# Mutating a nanobody against a PadR transcription regulator

The target was a PadR N-terminal domain-containing transcription regulator from Bacillota, and the binder was a nanobody (VHH).

Target sequence: MDEKLRKTYLPMTETAFYILLSLIEPRHGYAIIENVAGMTKNRIKLGPGTIYGSLSKMSKDGLIQIIQEESNRKIYQITETGKEILHLEKTRIEELYRNTRGI

Starting nanobody: QVQLQESGGGLVQPGGSLRLSCAASGFTFSKSAMYWVRQAPEKGLEWVSTIFIEPSYTYYKDSVKGRFTVSRDNAKNTLYLQMNSLKPEDAAQYYCAKLDERRYGGGLTLRAFDYRGQGTQVTVSS

This is the structural model for those sequences.
């Protein structure tokens, strides 16, 4: 794993985390917004500008890719690099959780 | 040099089954996500299935979910697609594919699949 990617994405913002997590399955942009809202019970509602900025950056950094273009929309999916980042973040969250035991 | 070779296509009746194989060489197969894609006449290339380096992580286009199963045998450098309950709309040239994840993209730029084989024809007719 490129150490620059670790510094850029760990710890992840909550927005980046849920976008990346929602892209384990292929999705177009609107479906990502709906899935993140569903997973967080509407706590996180992404705007179009925010989501496309995040998608552009993550794609440039190799965490996601466009796997198909249909008419007026692009279908994205997480890459193996993105899955590795997501796993590292999961490990960090698990450590945080363990350290809160007894609260 | 990446080489991918599909086989197992053929003519089948609606409701029938086929098993496609893809022999891979020229790269570390076990460290690459693999894809099945297809192309019907007058249609663009259509994503069908993804399998990640952990073989239990499999994903499918909605129209084939529950009917198609992708799998891999890393010891044999072979990718498979088991196709059950075939429908006329599944008729296409089927390709296995890989992307070169070490190439950095330009944001939201559409990327074609970087490598694919010559394909194998699946025909479904009554």
């Amino acid at each position: 794993m490129d150490e620059k990617l670790r510094k850029t994405y760990l710890p992840m913002t909550e927005t980046a985390f849920y976008i990346l997590l929602s892209l384990i399955e292929p999705r177009h942009g609107y479906a990502i917004i709906e899935n993140v809202a569903g997973m967080t019970k509407n706590r996180i509602k992404l705007g179009p500008g925010t989501i496309y900025g995040s998608l552009s950056k993550m794609s440039k950094d190799g965490l996601i890719q466009i796997i198909q273009e249909e008419s007026n929309r692009k279908i994205y999916q997480i890459t193996e690099t993105g899955k590795e980042i997501l796993h590292l973040e999961k490990t960090r969250i698990e450590e945080l959780y363990r350290n809160t035991r007894g609260i | 040099q990446v080489q991918l070779q599909e086989s197992g296509g053929g003519l089948v009746q609606p409701g029938g089954s086929l098993r496609l194989s893809c022999a891979a060489s020229g790269f570390t197969f076990s460290k690459s996500a693999m894809y099945w894609v297809r192309q019907a006449p007058e249609k663009g290339l259509e994503w069908v299935s993804t399998i990640f380096i952990e073989p239990s992580y499999t994903y499918y286009k909605d129209s084939v979910k529950g009917r198609f199963t992708v799998s891999r045998d890393n010891a044999k450098n072979t990718l498979y697609l088991q196709m059950n309950s075939l429908k006329p709309e599944d008729a296409a040239q089927y390709y296995c594919a890989k992307l070169d994840e070490r190439r950095y993209g330009g944001g939201l730029t559409l990327r074609a699949f970087d490598y694919r084989g010559q394909g194998t024809q699946v025909t479904v007719s009554s």

Residues are numbered sequentially along each chain, not by an antibody scheme. All structures and binding effects were computed, and none was measured.

The site centred on target strand residues Q65 to Q68, K74, Q77 and I78, together with loop residues I24 to P26 and helical residues S59, D61, E80 and K83. The nanobody approached it with all three binding loops (CDR1, CDR2 and CDR3) and framework residue W47. Each mutant was made from and compared with the baseline, the best design up to that point.

## R111L

Leucine replaced R111 in CDR3, which had no stable contact with the target. The interface was predicted to be far less stable, and the mutant could not be placed reliably on the target. The contacts did not explain this loss.

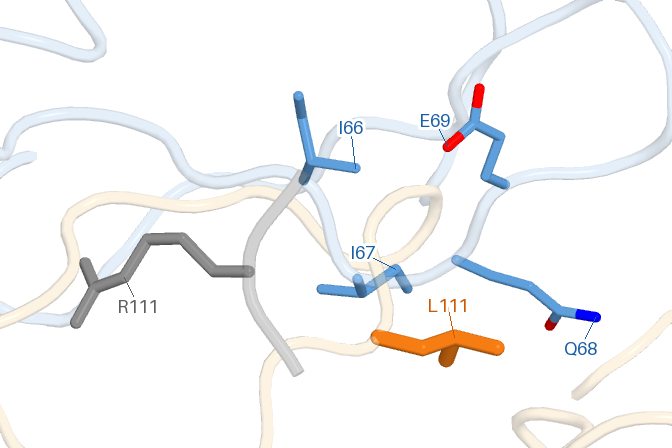
R111L is overlaid on the earlier pose near target I66 to E69, with the old side chain gray, the new one orange and target residues blue. The close-ups each come from a single predicted structure, whose polar contacts are dashed; the text goes by what most predictions agree on, which may be fewer bonds.

## G107D

Aspartate replaced G107 in CDR3, whose backbone hydrogen-bonded to target S59. With this mutation, contact with the target was expected to weaken sharply, and no dependable binding mode emerged. Glycine permits backbone angles that other residues resist, so the loop may have needed that freedom.

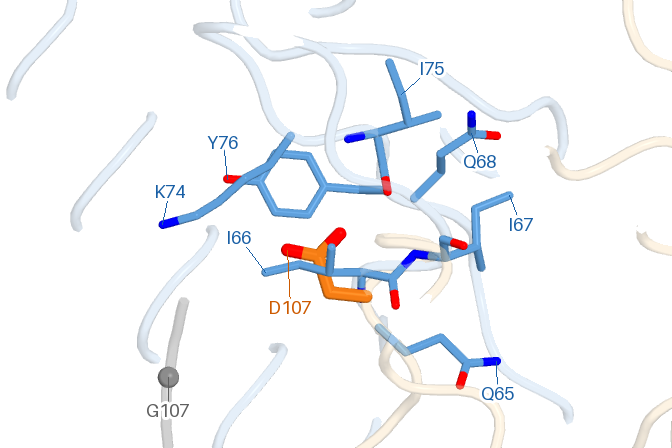
G107D is overlaid on the earlier pose near target Q65 to Q68 and K74 to Y76.

## E101H

Histidine replaced E101 in CDR3, which lay against target E80 and hydrogen-bonded to its backbone. Predicted binding was much poorer, with no convincing complex. A carboxylate is a good acceptor for a backbone amide, and the histidine ring probably could not reproduce that arrangement.

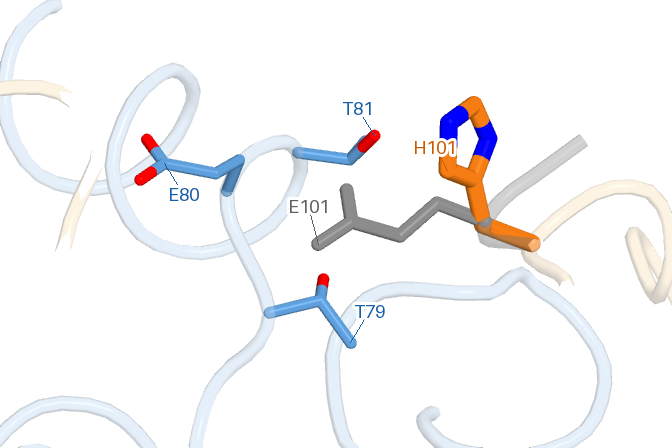
E101H is overlaid on the earlier pose beside target T79, E80 and T81.

## I53A + L99F

Alanine replaced I53 in CDR2, and phenylalanine replaced L99 in CDR3. I53 had met target E80 through packing and a backbone hydrogen bond, while L99 had only grazed target Q65. The modelled grip tightened greatly, and this mutant became the baseline.

A53 kept the hydrogen bond without the packing, F99 rested against target Q65, and binder Y57 lost contact with target K83. The broad ring may have covered the glutamine better, and alanine may have eased crowding, but this mutant could not separate the two effects.

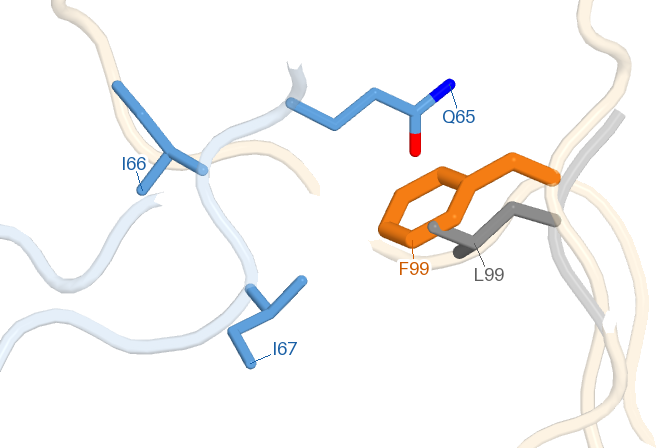
L99F is shown with target Q65, I66 and I67.

## Y104E + R111T

In CDR3, glutamate replaced Y104, which brushed target K60, D61 and G62, and threonine replaced R111, which still lacked a steady partner. Binding was predicted to worsen severely, and the nanobody had no reliable placement. Target D61 might have repelled the added negative charge, but removing R111 had already proved costly, so either mutation could have been responsible.

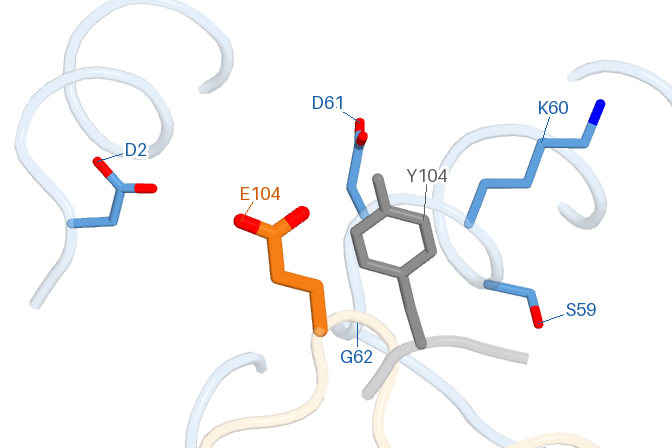
Y104E is overlaid on the earlier pose near target D2 and S59 to G62.

## L108N

Asparagine replaced L108 in CDR3, which lay against target Y52 and S56 and made a backbone hydrogen bond to target K74. The computed interface was more stable, and L108N joined the baseline.

N108 made no persistent contact, and binder W47 lost its packing against target Q68. The contacts therefore offered no explanation for the gain.

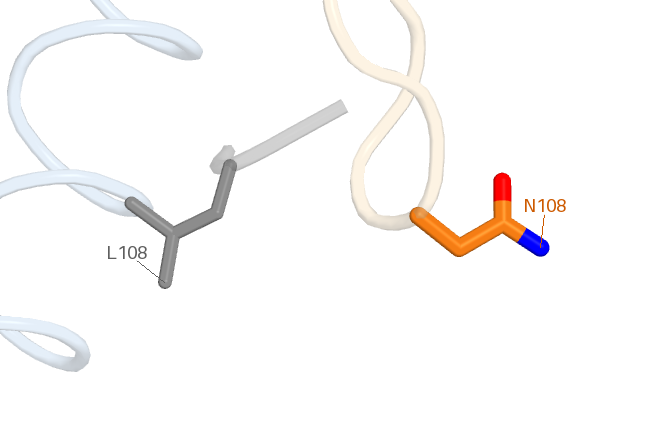
L108N is shown with the old binder overlaid on the new pose and no target residue near enough to draw.

## F99E + Y104R

Glutamate replaced binder F99, which rested on target Q65 and T79, and arginine replaced binder Y104, which skimmed target S59, K60 and G62. With both mutations applied, contact was expected to weaken greatly.

The nanobody shifted. E99 lay against target T79 and E80 and bonded to the E80 backbone, while binder E101 lost that bond and its T79 contact. R104 found no steady partner, and binder A33 left target E80, although binder Y35 and W47 gained contacts with target Q65 and Q68, respectively. The new carboxylate may have displaced E101, but this pair alone could not establish the cause.

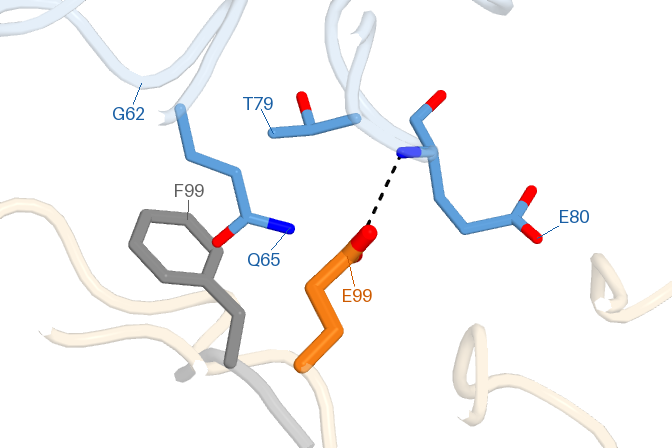
F99E is shown with target G62, Q65, T79 and E80.

## A53I

Isoleucine was restored in place of binder A53, which made a backbone hydrogen bond to target E80. Binding was predicted to be far poorer, and no trustworthy complex formed. This suggested that a small side chain mattered here. The starting design had accommodated isoleucine, however, so the penalty may have depended on the other mutations.

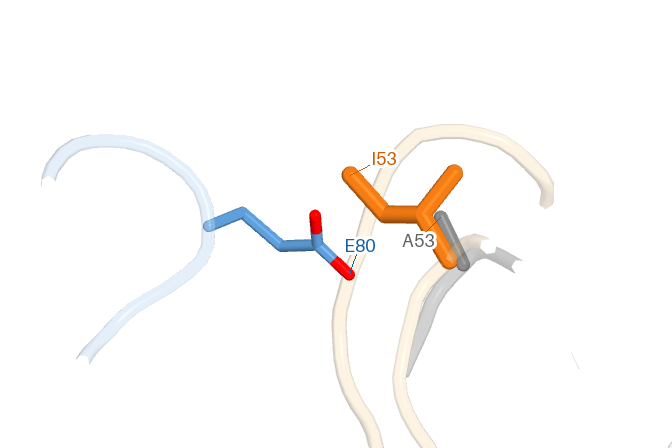
A53I is overlaid on the earlier pose beside target E80.

## A53L

Leucine replaced the same alanine, the backbone partner of target E80. The predicted grip loosened markedly, again without a settled orientation. Leucine branches farther from the backbone than isoleucine does, so their shared result pointed to bulk more than to branch position.

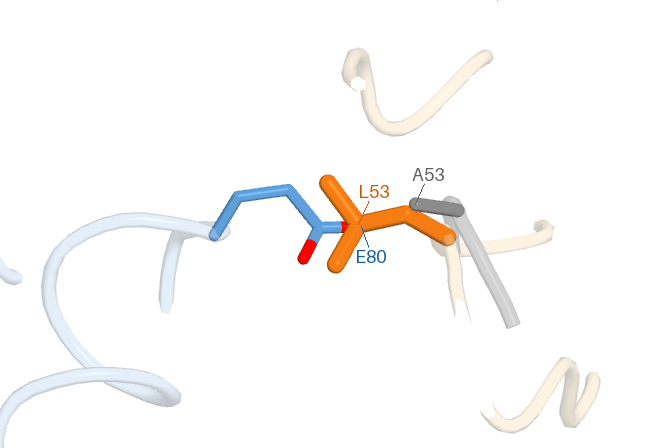
A53L is overlaid on the earlier pose beside target E80.

## Y59T + F113H

Threonine replaced Y59 in CDR2, which leaned on target I24 and E25, and histidine replaced F113 in CDR3, which touched target I67. Computed binding worsened greatly, leaving no credible placement. Both mutations reduced the nonpolar surface available to a target isoleucine, a plausible cost that could not be assigned to either alone.

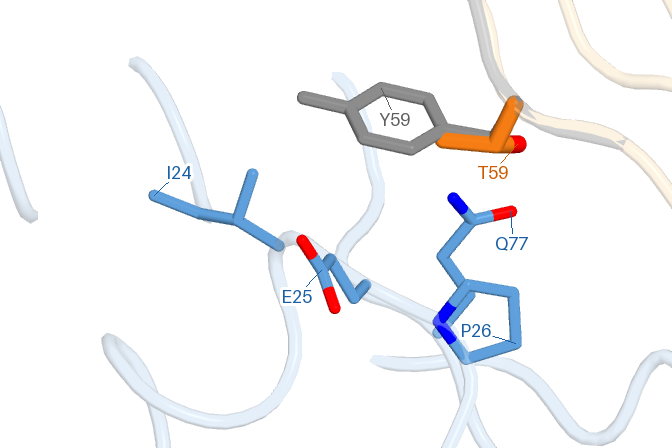
Y59T is overlaid on the earlier pose near target I24, E25, P26 and Q77.

## E101Y

Tyrosine replaced binder E101, which now lay against target T79 and E80 and hydrogen-bonded to the E80 and T81 backbones and the T81 side chain. The interface was predicted to be much less stable, and no reliable complex was found. As with histidine, a ring apparently could not stand in for a carboxylate accepting hydrogen bonds at the start of a helix.

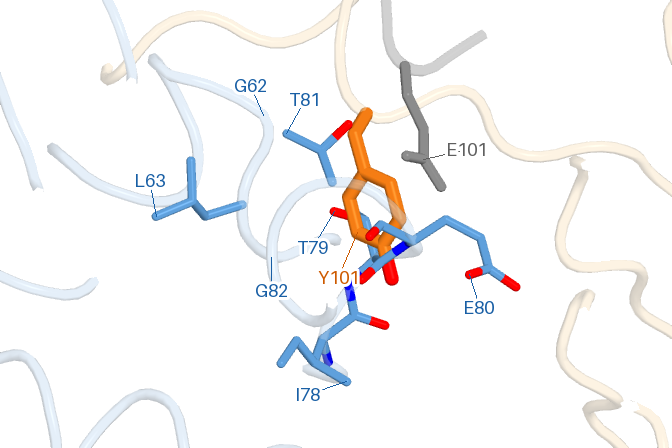
E101Y is overlaid on the earlier pose near target G62, L63 and I78 to G82.

## A112I

Isoleucine replaced A112 in CDR3, which lightly touched target Q65 and I66. Overall binding was expected to persist about unchanged, and the baseline kept alanine. I112 made no lasting contact, suggesting that its extra bulk went unused.

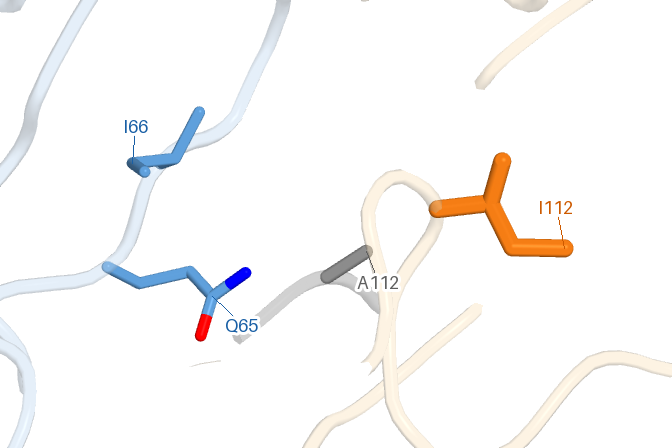
A112I is shown with target Q65 and I66.

## F52Q

Glutamine replaced F52 in CDR2, which nestled among target Q77, I78, E80 and K83. Predicted binding was far poorer, with no well-defined arrangement. Even polar residues offer carbon surfaces to an aromatic ring, and a flexible glutamine probably covered these less well.

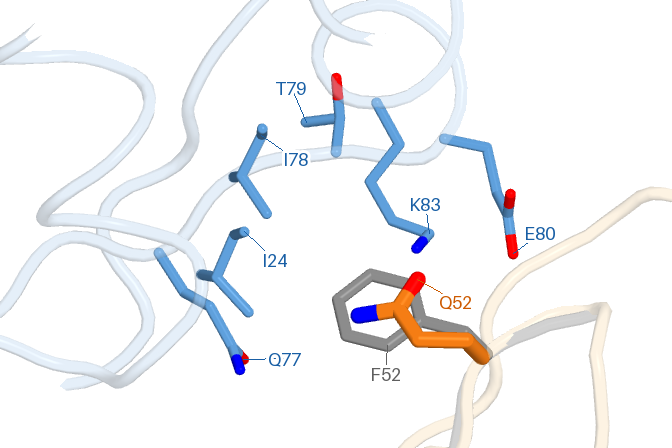
F52Q is overlaid on the earlier pose near target I24, Q77 to E80 and K83.

## Y104R

Arginine alone replaced binder Y104, which grazed target S59, K60 and G62. The modelled grip tightened, and Y104R entered the baseline.

R104 formed a salt bridge with target D2, while binder G107 and N108 gained backbone hydrogen bonds to target S59 and K74, respectively. The charge pair may have steadied CDR3. This result also implicated F99E in the loss seen with F99E + Y104R.

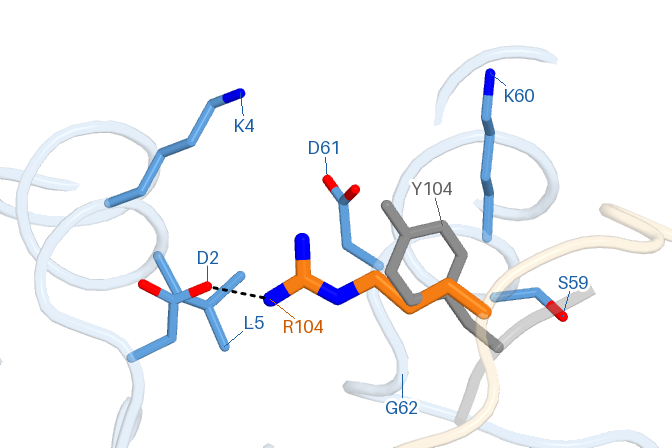
Y104R is shown with target D2, K4, L5 and S59 to G62.

## N108L

Leucine was restored in place of binder N108, which now touched target S56, hydrogen-bonded to target Y76 and made the backbone bond to target K74. Predicted binding held roughly level, and asparagine stayed.

L108 lay against target Y52, L55, S56 and Y76, so packing seemingly compensated for the lost hydrogen bonds. The earlier advantage of asparagine did not carry over to this background.

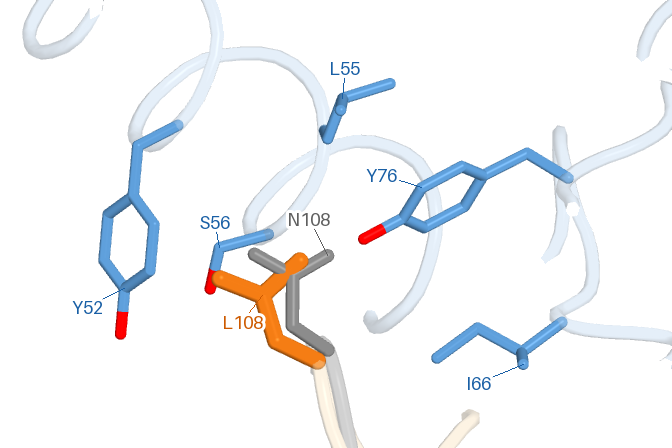
N108L is shown with target Y52, L55, S56, I66 and Y76.

## A112I in the R104 background

Isoleucine again replaced binder A112, which by now had no steady target partner. The computed interface was about as stable as before, and alanine was retained. I112 reached target I66, but binder N108 lost its backbone bond to target K74, and the two changes may have cancelled.

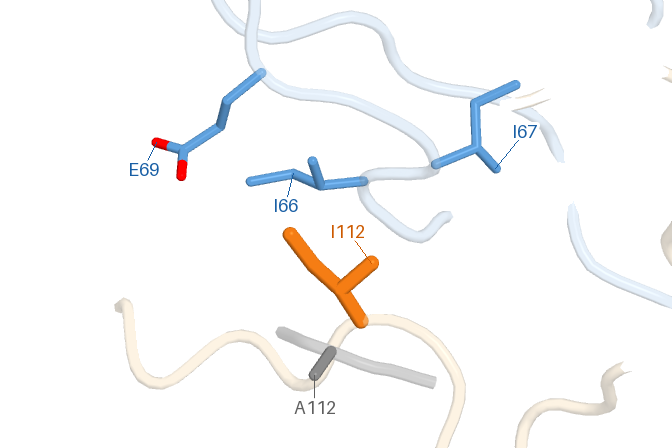
A112I is shown with target I66, I67 and E69.

## The resulting design

The best design carried I53A + L99F + Y104R + L108N. It was predicted to bind far better than the starting nanobody, although confidence in its modelled interface was only moderate.

Final sequence: QVQLQESGGGLVQPGGSLRLSCAASGFTFSKSAMYWVRQAPEKGLEWVSTIFAEPSYTYYKDSVKGRFTVSRDNAKNTLYLQMNSLKPEDAAQYYCAKFDERRRGGGNTLRAFDYRGQGTQVTVSS

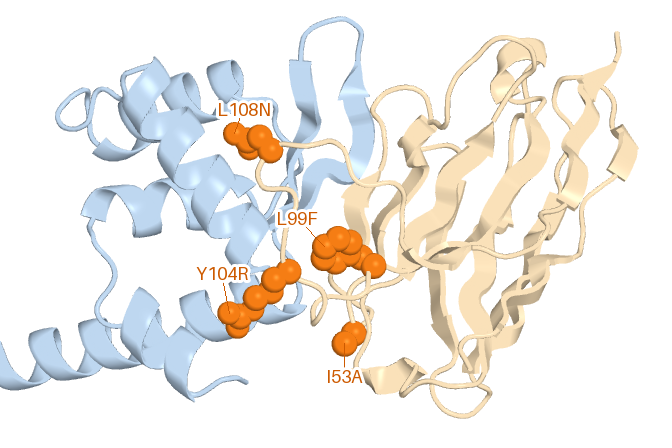
The whole complex is shown with the target pale blue, the binder pale orange and the mutated side chains as orange spheres.

## What this target wants from a binder

The predictions favored an interface anchored around target Q77 to K83. There the binder did best with aromatic F52 for packing, small A53 beside target E80, and the E101 carboxylate bonded to target E80 and T81. Binder A33 and T50 added contacts but were never varied. Further rings, binder W47, Y59 and F99, covered the target's I24 to P26 loop and its strand at Q65 and I67.

In CDR3, the predictions favored glycine at 107 and a positive arginine at 104, within reach of target D2. Position 108 ultimately accepted asparagine or leucine, and position 112 alanine or isoleucine.

They disfavored bulk at binder position 53, glutamine at 52, rings at 101, acids at 99 or 107, and the combinations Y59T + F113H and Y104E + R111T. They also supported keeping R111, a reminder that a residue without steady target contacts is not necessarily free to change.